The target is a type II toxin-antitoxin system RelE/ParE family toxin from Geminocystis.

Target sequence: MSLLIRVSTKASQDLEDLFNYLARENESIAFKFFDSSRETIALLAKMPNLGKSCQIANPKLKGLRQYRFKGFNKFLVFYFVSDNLLIIVRVLQGNRDIETILNKE

Starting minibinder: NPEKRLKELIKKAKEAVKILKKALKSGSSIEKTKEIGFDFIFFLFEIKHFLKKNKGAVDPKKYKELKKLYKIMKKLIKEFQQ

The predicted pose of the binder on its target:
């Protein structure tokens, strides 16, 4: 049994932006990133506790978890579970100021 | 081969639109409806990428057709994610 997957508008834009970023260098790698994204998010829908808990001050994101994409360890998916939904909040490079970005949510 | 890929994307997009419309009309469970929508998000981005890369480089009639299908898919997928 899997949670229902909901991709936020910002997370959808993040995925597209990262695809375009990768595709400027290598289109094949960008498509592999999308394959990894589908697989990783589907896995989290089955096993949502795989990700690490995030300590974020923003109360809207209580219970937030992070997980690295398979084969793309520079990129993190940020998500939480609410009402049988796996809610994908953001997809970000790990070298960014994650705390500042997520506190603006 | 961009012309061959264009024909493949049109075929797949037509199939995707059919599946999406059927799922919305049948009153499918929220679980099934959201799973279907998620599966097609990445295909939607692949179509967008093809259209950007091949503007003016492929048959204009088929290009226009794929662009129409893209817009329909985008609208339908948005309904599943809401």

All structures and binding effects here are computed, not measured.

## Variant 1: E31W/K34Q/Q82E

For binding to the target, E31W/K34Q/Q82E is predicted to be about neutral. On binder helix 2, Trp31 rests against target Leu4, as glutamate did. Gln34 removes a positive charge near target Arg6 but loses contact with target Leu85, perhaps an even trade. Binder position 82 still only grazes Arg6. The starting design remains the parent sequence, the best so far.

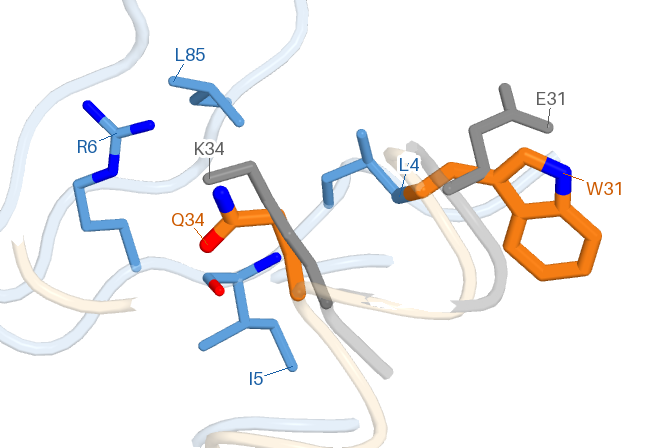
K34Q and E31W near target Leu4, Arg6 and Leu85, with old side chains gray, new ones orange and target residues blue. Dashes in these pictures mark polar contacts in a single prediction; the description keeps to bonds found in a majority of the models.

## Variant 2: F45Y/E46S

The F45Y/E46S variant is predicted to bind less strongly and is dropped. It has no reliable placement on the target. In the parent, Phe45 lies against target Ser12, Glu16 and Phe34, and Glu46 against target Phe31. Burying a hydroxyl or shortening residue 46 could each be costly.

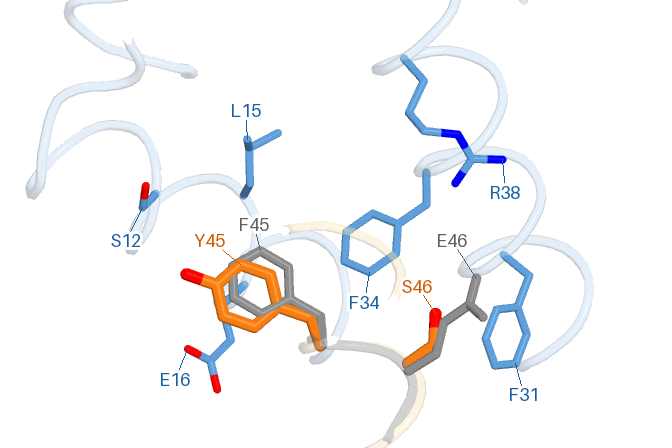
F45Y and E46S with target Ser12, Glu16, Phe31 and Phe34.

## Variant 3: E35Q/F45I

E35Q/F45I is a predicted improvement and becomes the parent sequence. Glu35 had no steady contact, whereas Gln35 touches target Leu4 and hydrogen-bonds to the backbone of target Ile5. Ile45 gives up target Ser12 but adds Leu15 and Phe19, hydrophobic partners suited to its branched chain. Binder Gln81 also gains a hydrogen bond to Ser12. Either swap could account for the gain.

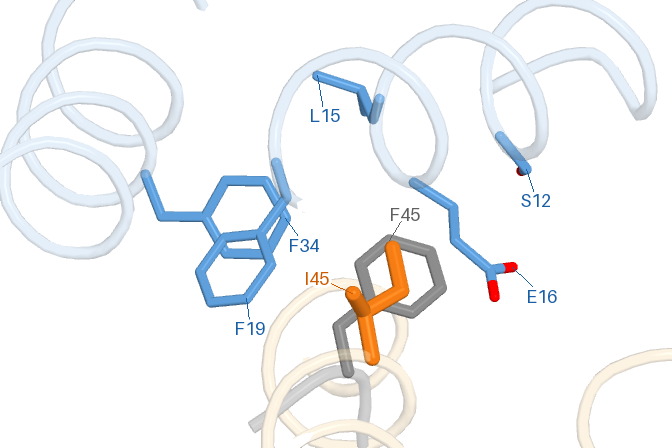
F45I among target Ser12, Leu15, Glu16, Phe19 and Phe34.

## Variant 4: F38D/H49T

Relative to the parent sequence, F38D/H49T makes the predicted interaction much weaker and is discarded. Phe38 covered target Ile5, Val7 and Ile41, while Asp38 reaches only Ile5, bringing charge to a greasy patch. Thr49 keeps target Phe19 but loses histidine's hydrogen bond to target Glu27. The whole binder shifts.

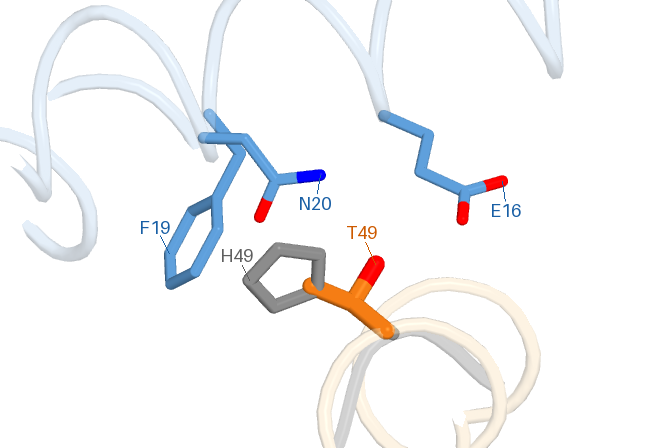
H49T near target Glu16, Phe19 and Asn20, with the old binder laid onto the new pose.

## Variant 5: F38Y/I41Y

F38Y/I41Y is predicted to be detrimental, so the parent stays. Tyr38 keeps target Ile5 and Val7 but loses target Ile41. Binder Tyr41 leaves Val7 to hydrogen-bond with the backbone of target Ser12. Binder Ile45, Lys48 and Gln81 also lose contacts, suggesting that the added bulk disturbs the fit.

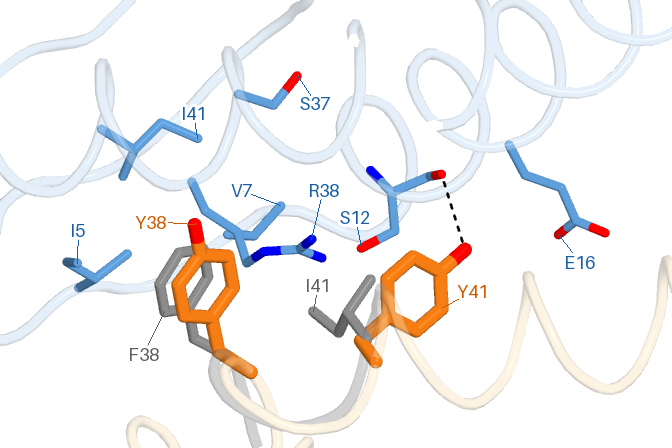
F38Y and I41Y with target Ile5, Val7, Ser12 and Ile41.

## Variant 6: E31Q/K34N

The E31Q/K34N variant is expected to bind about as strongly as the parent, which is retained. Gln31 keeps the contact with target Leu4. Asn34 removes the like charge beside target Arg6 but only brushes the target, so lost packing may offset the relief.

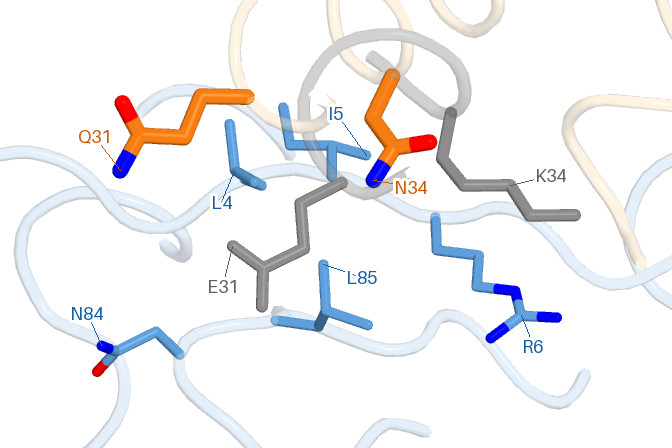
K34N and E31Q near target Leu4, Ile5, Arg6 and Leu85.

## Variant 7: Q35R/E46D/Q81M

Q35R/E46D/Q81M is expected to be a major setback and is dropped. No dependable pose emerges. In the parent, Gln35 hydrogen-bonds to target Ile5, Glu46 forms a salt bridge with target Arg38, and Gln81, on binder helix 3, hydrogen-bonds to target Val7 and Ser12. Methionine cannot replace that amide, but all three swaps are suspects.

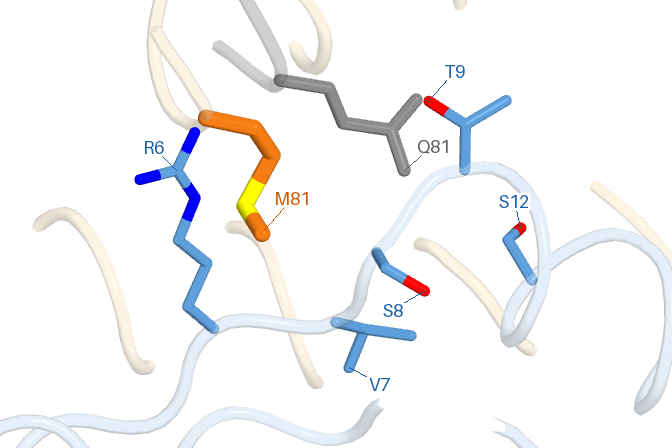
Q81M near target Arg6, Val7 and Ser12.

## Variant 8: E31R/I41M

E31R/I41M leaves the predicted interaction neither stronger nor weaker, and the parent stands. Arg31 keeps target Leu4 and adds a hydrogen bond to the backbone of target Ser2. Met41 keeps target Val7 and adds Ser12. Contacts lost by binder Ile45, His49 and Gln81 may cancel these gains.

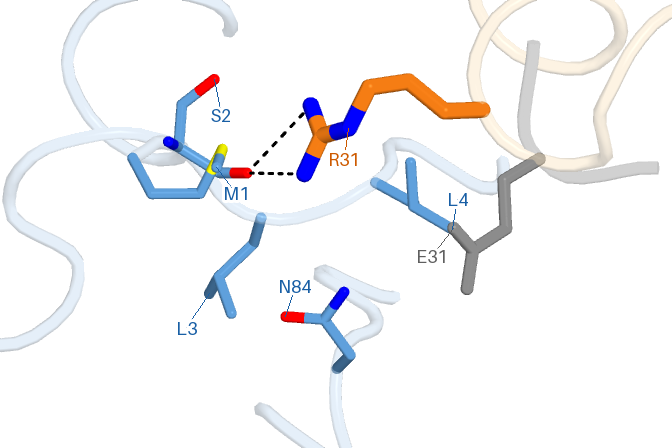
E31R near target Ser2 and Leu4, with the old binder laid onto the new pose.

## Variant 9: E31A/I41V/I45K

For binding, E31A/I41V/I45K is predicted to be highly detrimental and is not kept. The binder finds no convincing position. Ala31 and Val41 trim side chains that touched target Leu4 and Val7. Lys45 seems the likeliest problem, since it puts charge where isoleucine met target Leu15, Phe19 and Phe34.

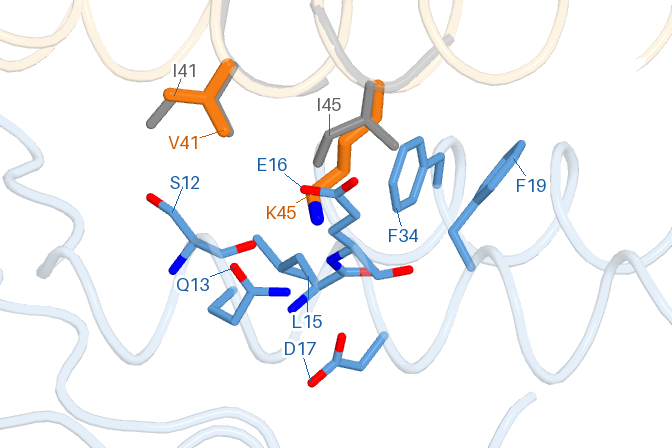
I45K and I41V near target Leu15, Phe19 and Phe34, with the variant laid onto the earlier design's pose.

## Variant 10: K34Y/F40N/H49Y

The K34Y/F40N/H49Y variant is predicted to bind more strongly and becomes the parent sequence. Tyr34 replaces the like charge beside target Arg6 with a hydrogen bond to it, and lies against target Leu4, Ile5 and Leu85. Tyr49 preserves histidine's contact with target Phe19 and hydrogen bond to Glu27, and adds Ala23. Binder position 40 has no steady contact either way, so the tyrosines plausibly supply the gain.

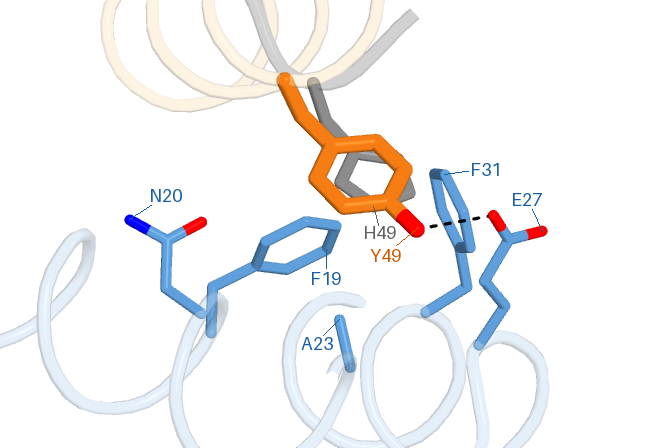
H49Y with target Phe19, Ala23 and Glu27.

## Variant 11: Y49L/Q81Y

Y49L/Q81Y is modelled as a large setback and is discarded. Leu49 holds target Phe19 but loses Ala23 and Glu27. Tyr81 leans on target Arg6, giving up glutamine's hydrogen bonds to target Val7, Ser8 and Ser12. New packing by binder Ile30 and Phe38 apparently cannot compensate.

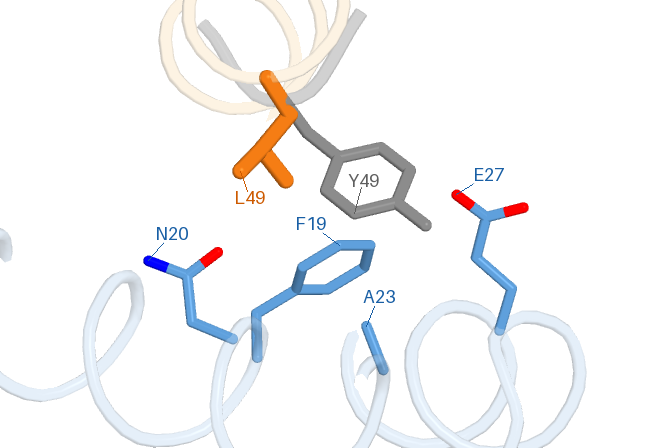
Y49L with target Phe19, Ala23 and Glu27.

## Variant 12: I45V/K53Q

Relative to the parent sequence, I45V/K53Q leaves the predicted interaction about unchanged and is not adopted. The smaller Val45 loses target Leu15 but keeps Glu16, Phe19 and Phe34. Gln53 loses lysine's salt bridge to target Glu27. Neither lost contact appears essential.

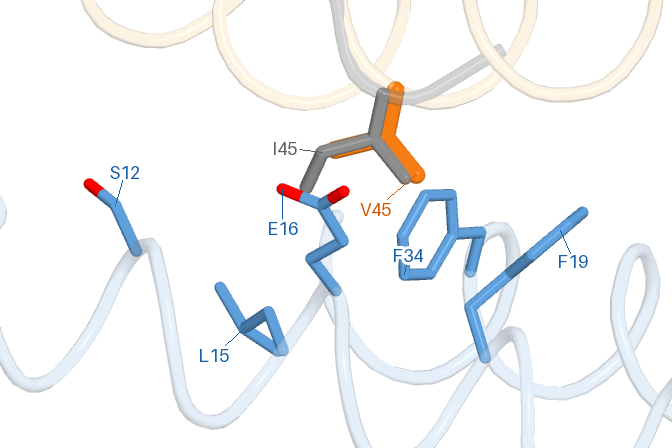
I45V among target Leu15, Glu16, Phe19 and Phe34.

## Variant 13: I45F/Q81N

I45F/Q81N is predicted to be detrimental, so the parent stays. Phe45 loses target Leu15, and binder Glu46 loses target Phe34. Asn81, an amide one carbon shorter than glutamine, makes no steady contact. Since Val45 gave up Leu15 without apparent cost, the ring's bulk or the lost hydrogen bonds are better explanations.

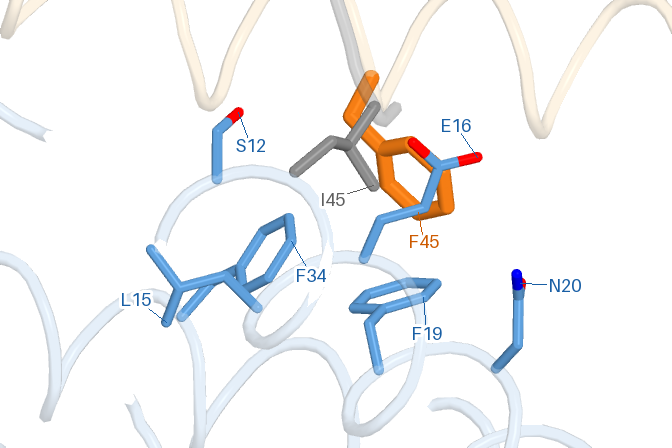
I45F among target Leu15, Glu16, Phe19 and Phe34.

## Variant 14: E46L/F80E

The E46L/F80E variant is expected to bind about as strongly, and the parent is retained. Leu46 keeps target Phe31 and Phe34 and adds Phe19, an aromatic cluster that suits a nonpolar chain. Binder position 80 goes from grazing target Arg6 to no steady contact. Binder Gln81 loses its hydrogen bond to target Ser12 but gains one to Arg6, another apparent trade.

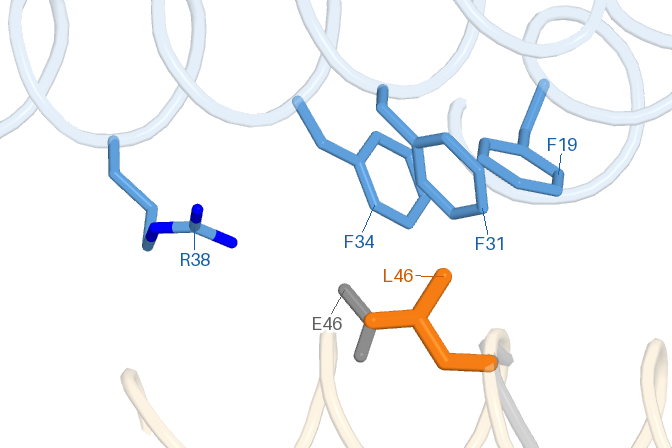
E46L beside target Phe19, Phe31 and Phe34.

## Variant 15: E31P/F38Y

E31P/F38Y is a predicted improvement and becomes the parent sequence. Pro31 adds target Leu85 to the existing Leu4 contact. Tyr38 covers target Ile5, Val7 and Ile41, as phenylalanine did. Binder Gln35 regains its contact with Leu4 and hydrogen-bonds to the Ile5 backbone, including through its own backbone. Proline's rigidity may help seat this part of helix 2, though neither swap is tested alone. This result suggests that Tyr41 was the trouble in variant 5.

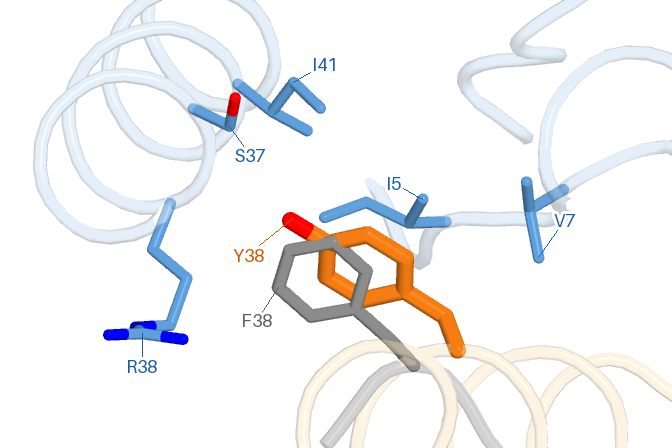
F38Y against target Ile5, Val7 and Ile41.

## Variant 16: Y49I/Q82D

Y49I/Q82D makes the predicted interaction weaker and is dropped. Ile49 touches only target Phe19, losing Ala23 and Glu27, and binder Pro31 and Ile45 also lose contacts. Asp82, at the binder's tail, keeps the backbone hydrogen bond to target Arg6 and adds one to Thr9, apparently too little to compensate.

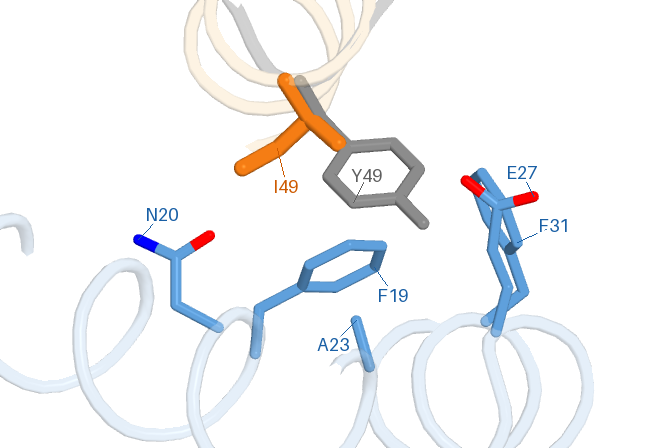
Y49I with target Phe19, Ala23 and Glu27.

## Variant 17: Y38V/I41Y/E46S

For binding, Y38V/I41Y/E46S is predicted to be strongly detrimental and is discarded. Val38 retains only target Ile5. Tyr41 again abandons target Val7 while bonding to the Ser12 backbone, and Ser46 scarcely reaches target Phe31 and Phe34. Both hydrophobic patches lose cover, which plausibly explains the large drop.

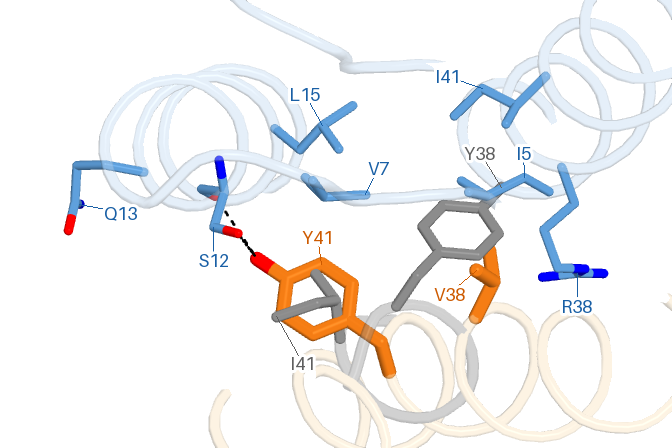
Y38V and I41Y near target Ile5, Val7, Ser12 and Ile41.

## Variant 18: K32R/Y49K

The K32R/Y49K variant is predicted to bind much less strongly and is not kept. Its placement is too uncertain to read contacts from. Lys32 only skimmed target Leu4, so suspicion falls on position 49. Lysine could in principle pair with target Glu27, but offers no ring to lay across Phe19 and Ala23.

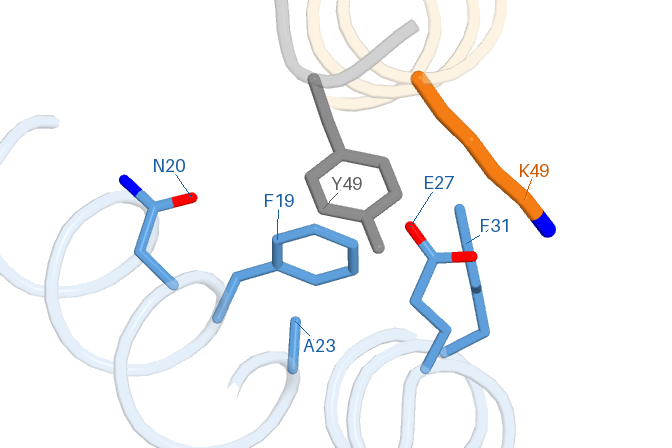
Y49K near target Phe19, Ala23 and Glu27.

## Variant 19: Y49S/Q81W

Y49S/Q81W is expected to be a severe setback, and the parent stands. Little Ser49 keeps only target Phe19. Trp81 touches target Val7 and makes a backbone hydrogen bond to Arg6, but loses glutamine's bond to Ser12. Binder Pro31, Gln35 and Ile41 lose contacts too, suggesting a broadly loosened interface.

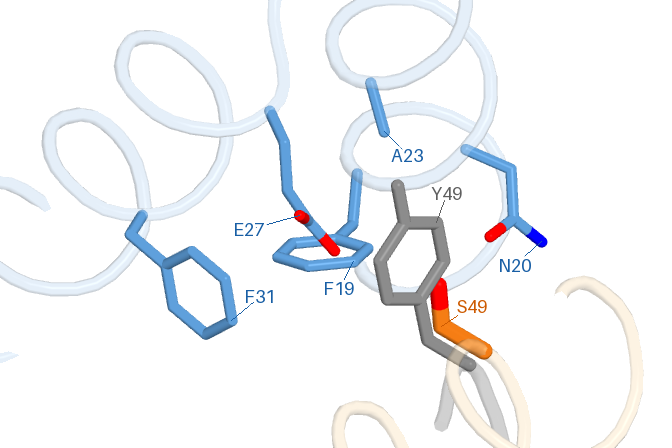
Y49S with target Phe19, Ala23 and Glu27.

## What the predictions favor

The best design is variant 15, carrying E31P/K34Y/E35Q/F38Y/F40N/F45I/H49Y. It is predicted to bind far better than the start, with a confidently modelled interface.

Final sequence: NPEKRLKELIKKAKEAVKILKKALKSGSSIPKTYQIGYDNIFFLIEIKYFLKKNKGAVDPKKYKELKKLYKIMKKLIKEFQQ

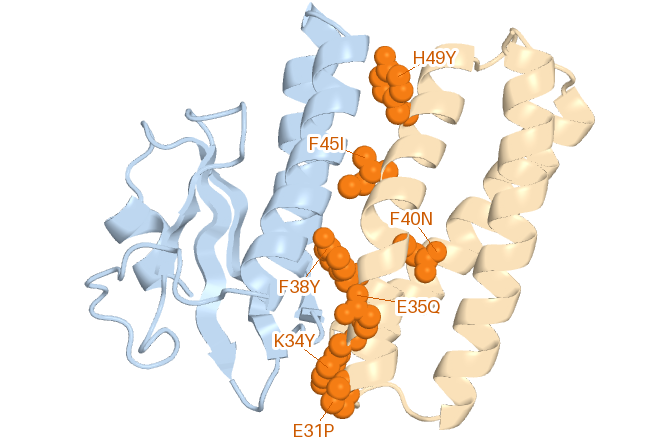
The final complex, with the target pale blue, the binder pale orange and side chains that differ from the start as orange spheres.

Because swaps always came in groups, preferences at single positions are inferences. Binder helix 2 carries most of the interface. Along target Leu4 to Val7 and nearby Leu85, the predictions favor Pro31, Tyr34 beside target Arg6, Gln35 for backbone hydrogen bonds, an aromatic ring at 38, and isoleucine or methionine at 41.

Against the target's helical face, they favor a branched aliphatic residue at binder position 45, glutamate or leucine at 46, and tyrosine at 49 to span target Phe19, Ala23 and Glu27. Binder Phe42, never varied, sits against target Leu15, Phe34, Ser37 and Arg38. Binder Lys48 and Lys53 pair with target Glu16 and Glu27, although Lys53 seems dispensable. Binder Gln81 supplies a hydrogen bond to target Ser12, and every variant replacing it fares worse.

The predictions argue against small residues at binder positions 38 and 46, tyrosine at 41, lysine or a bulky ring at 45, and non-aromatic residues at 49.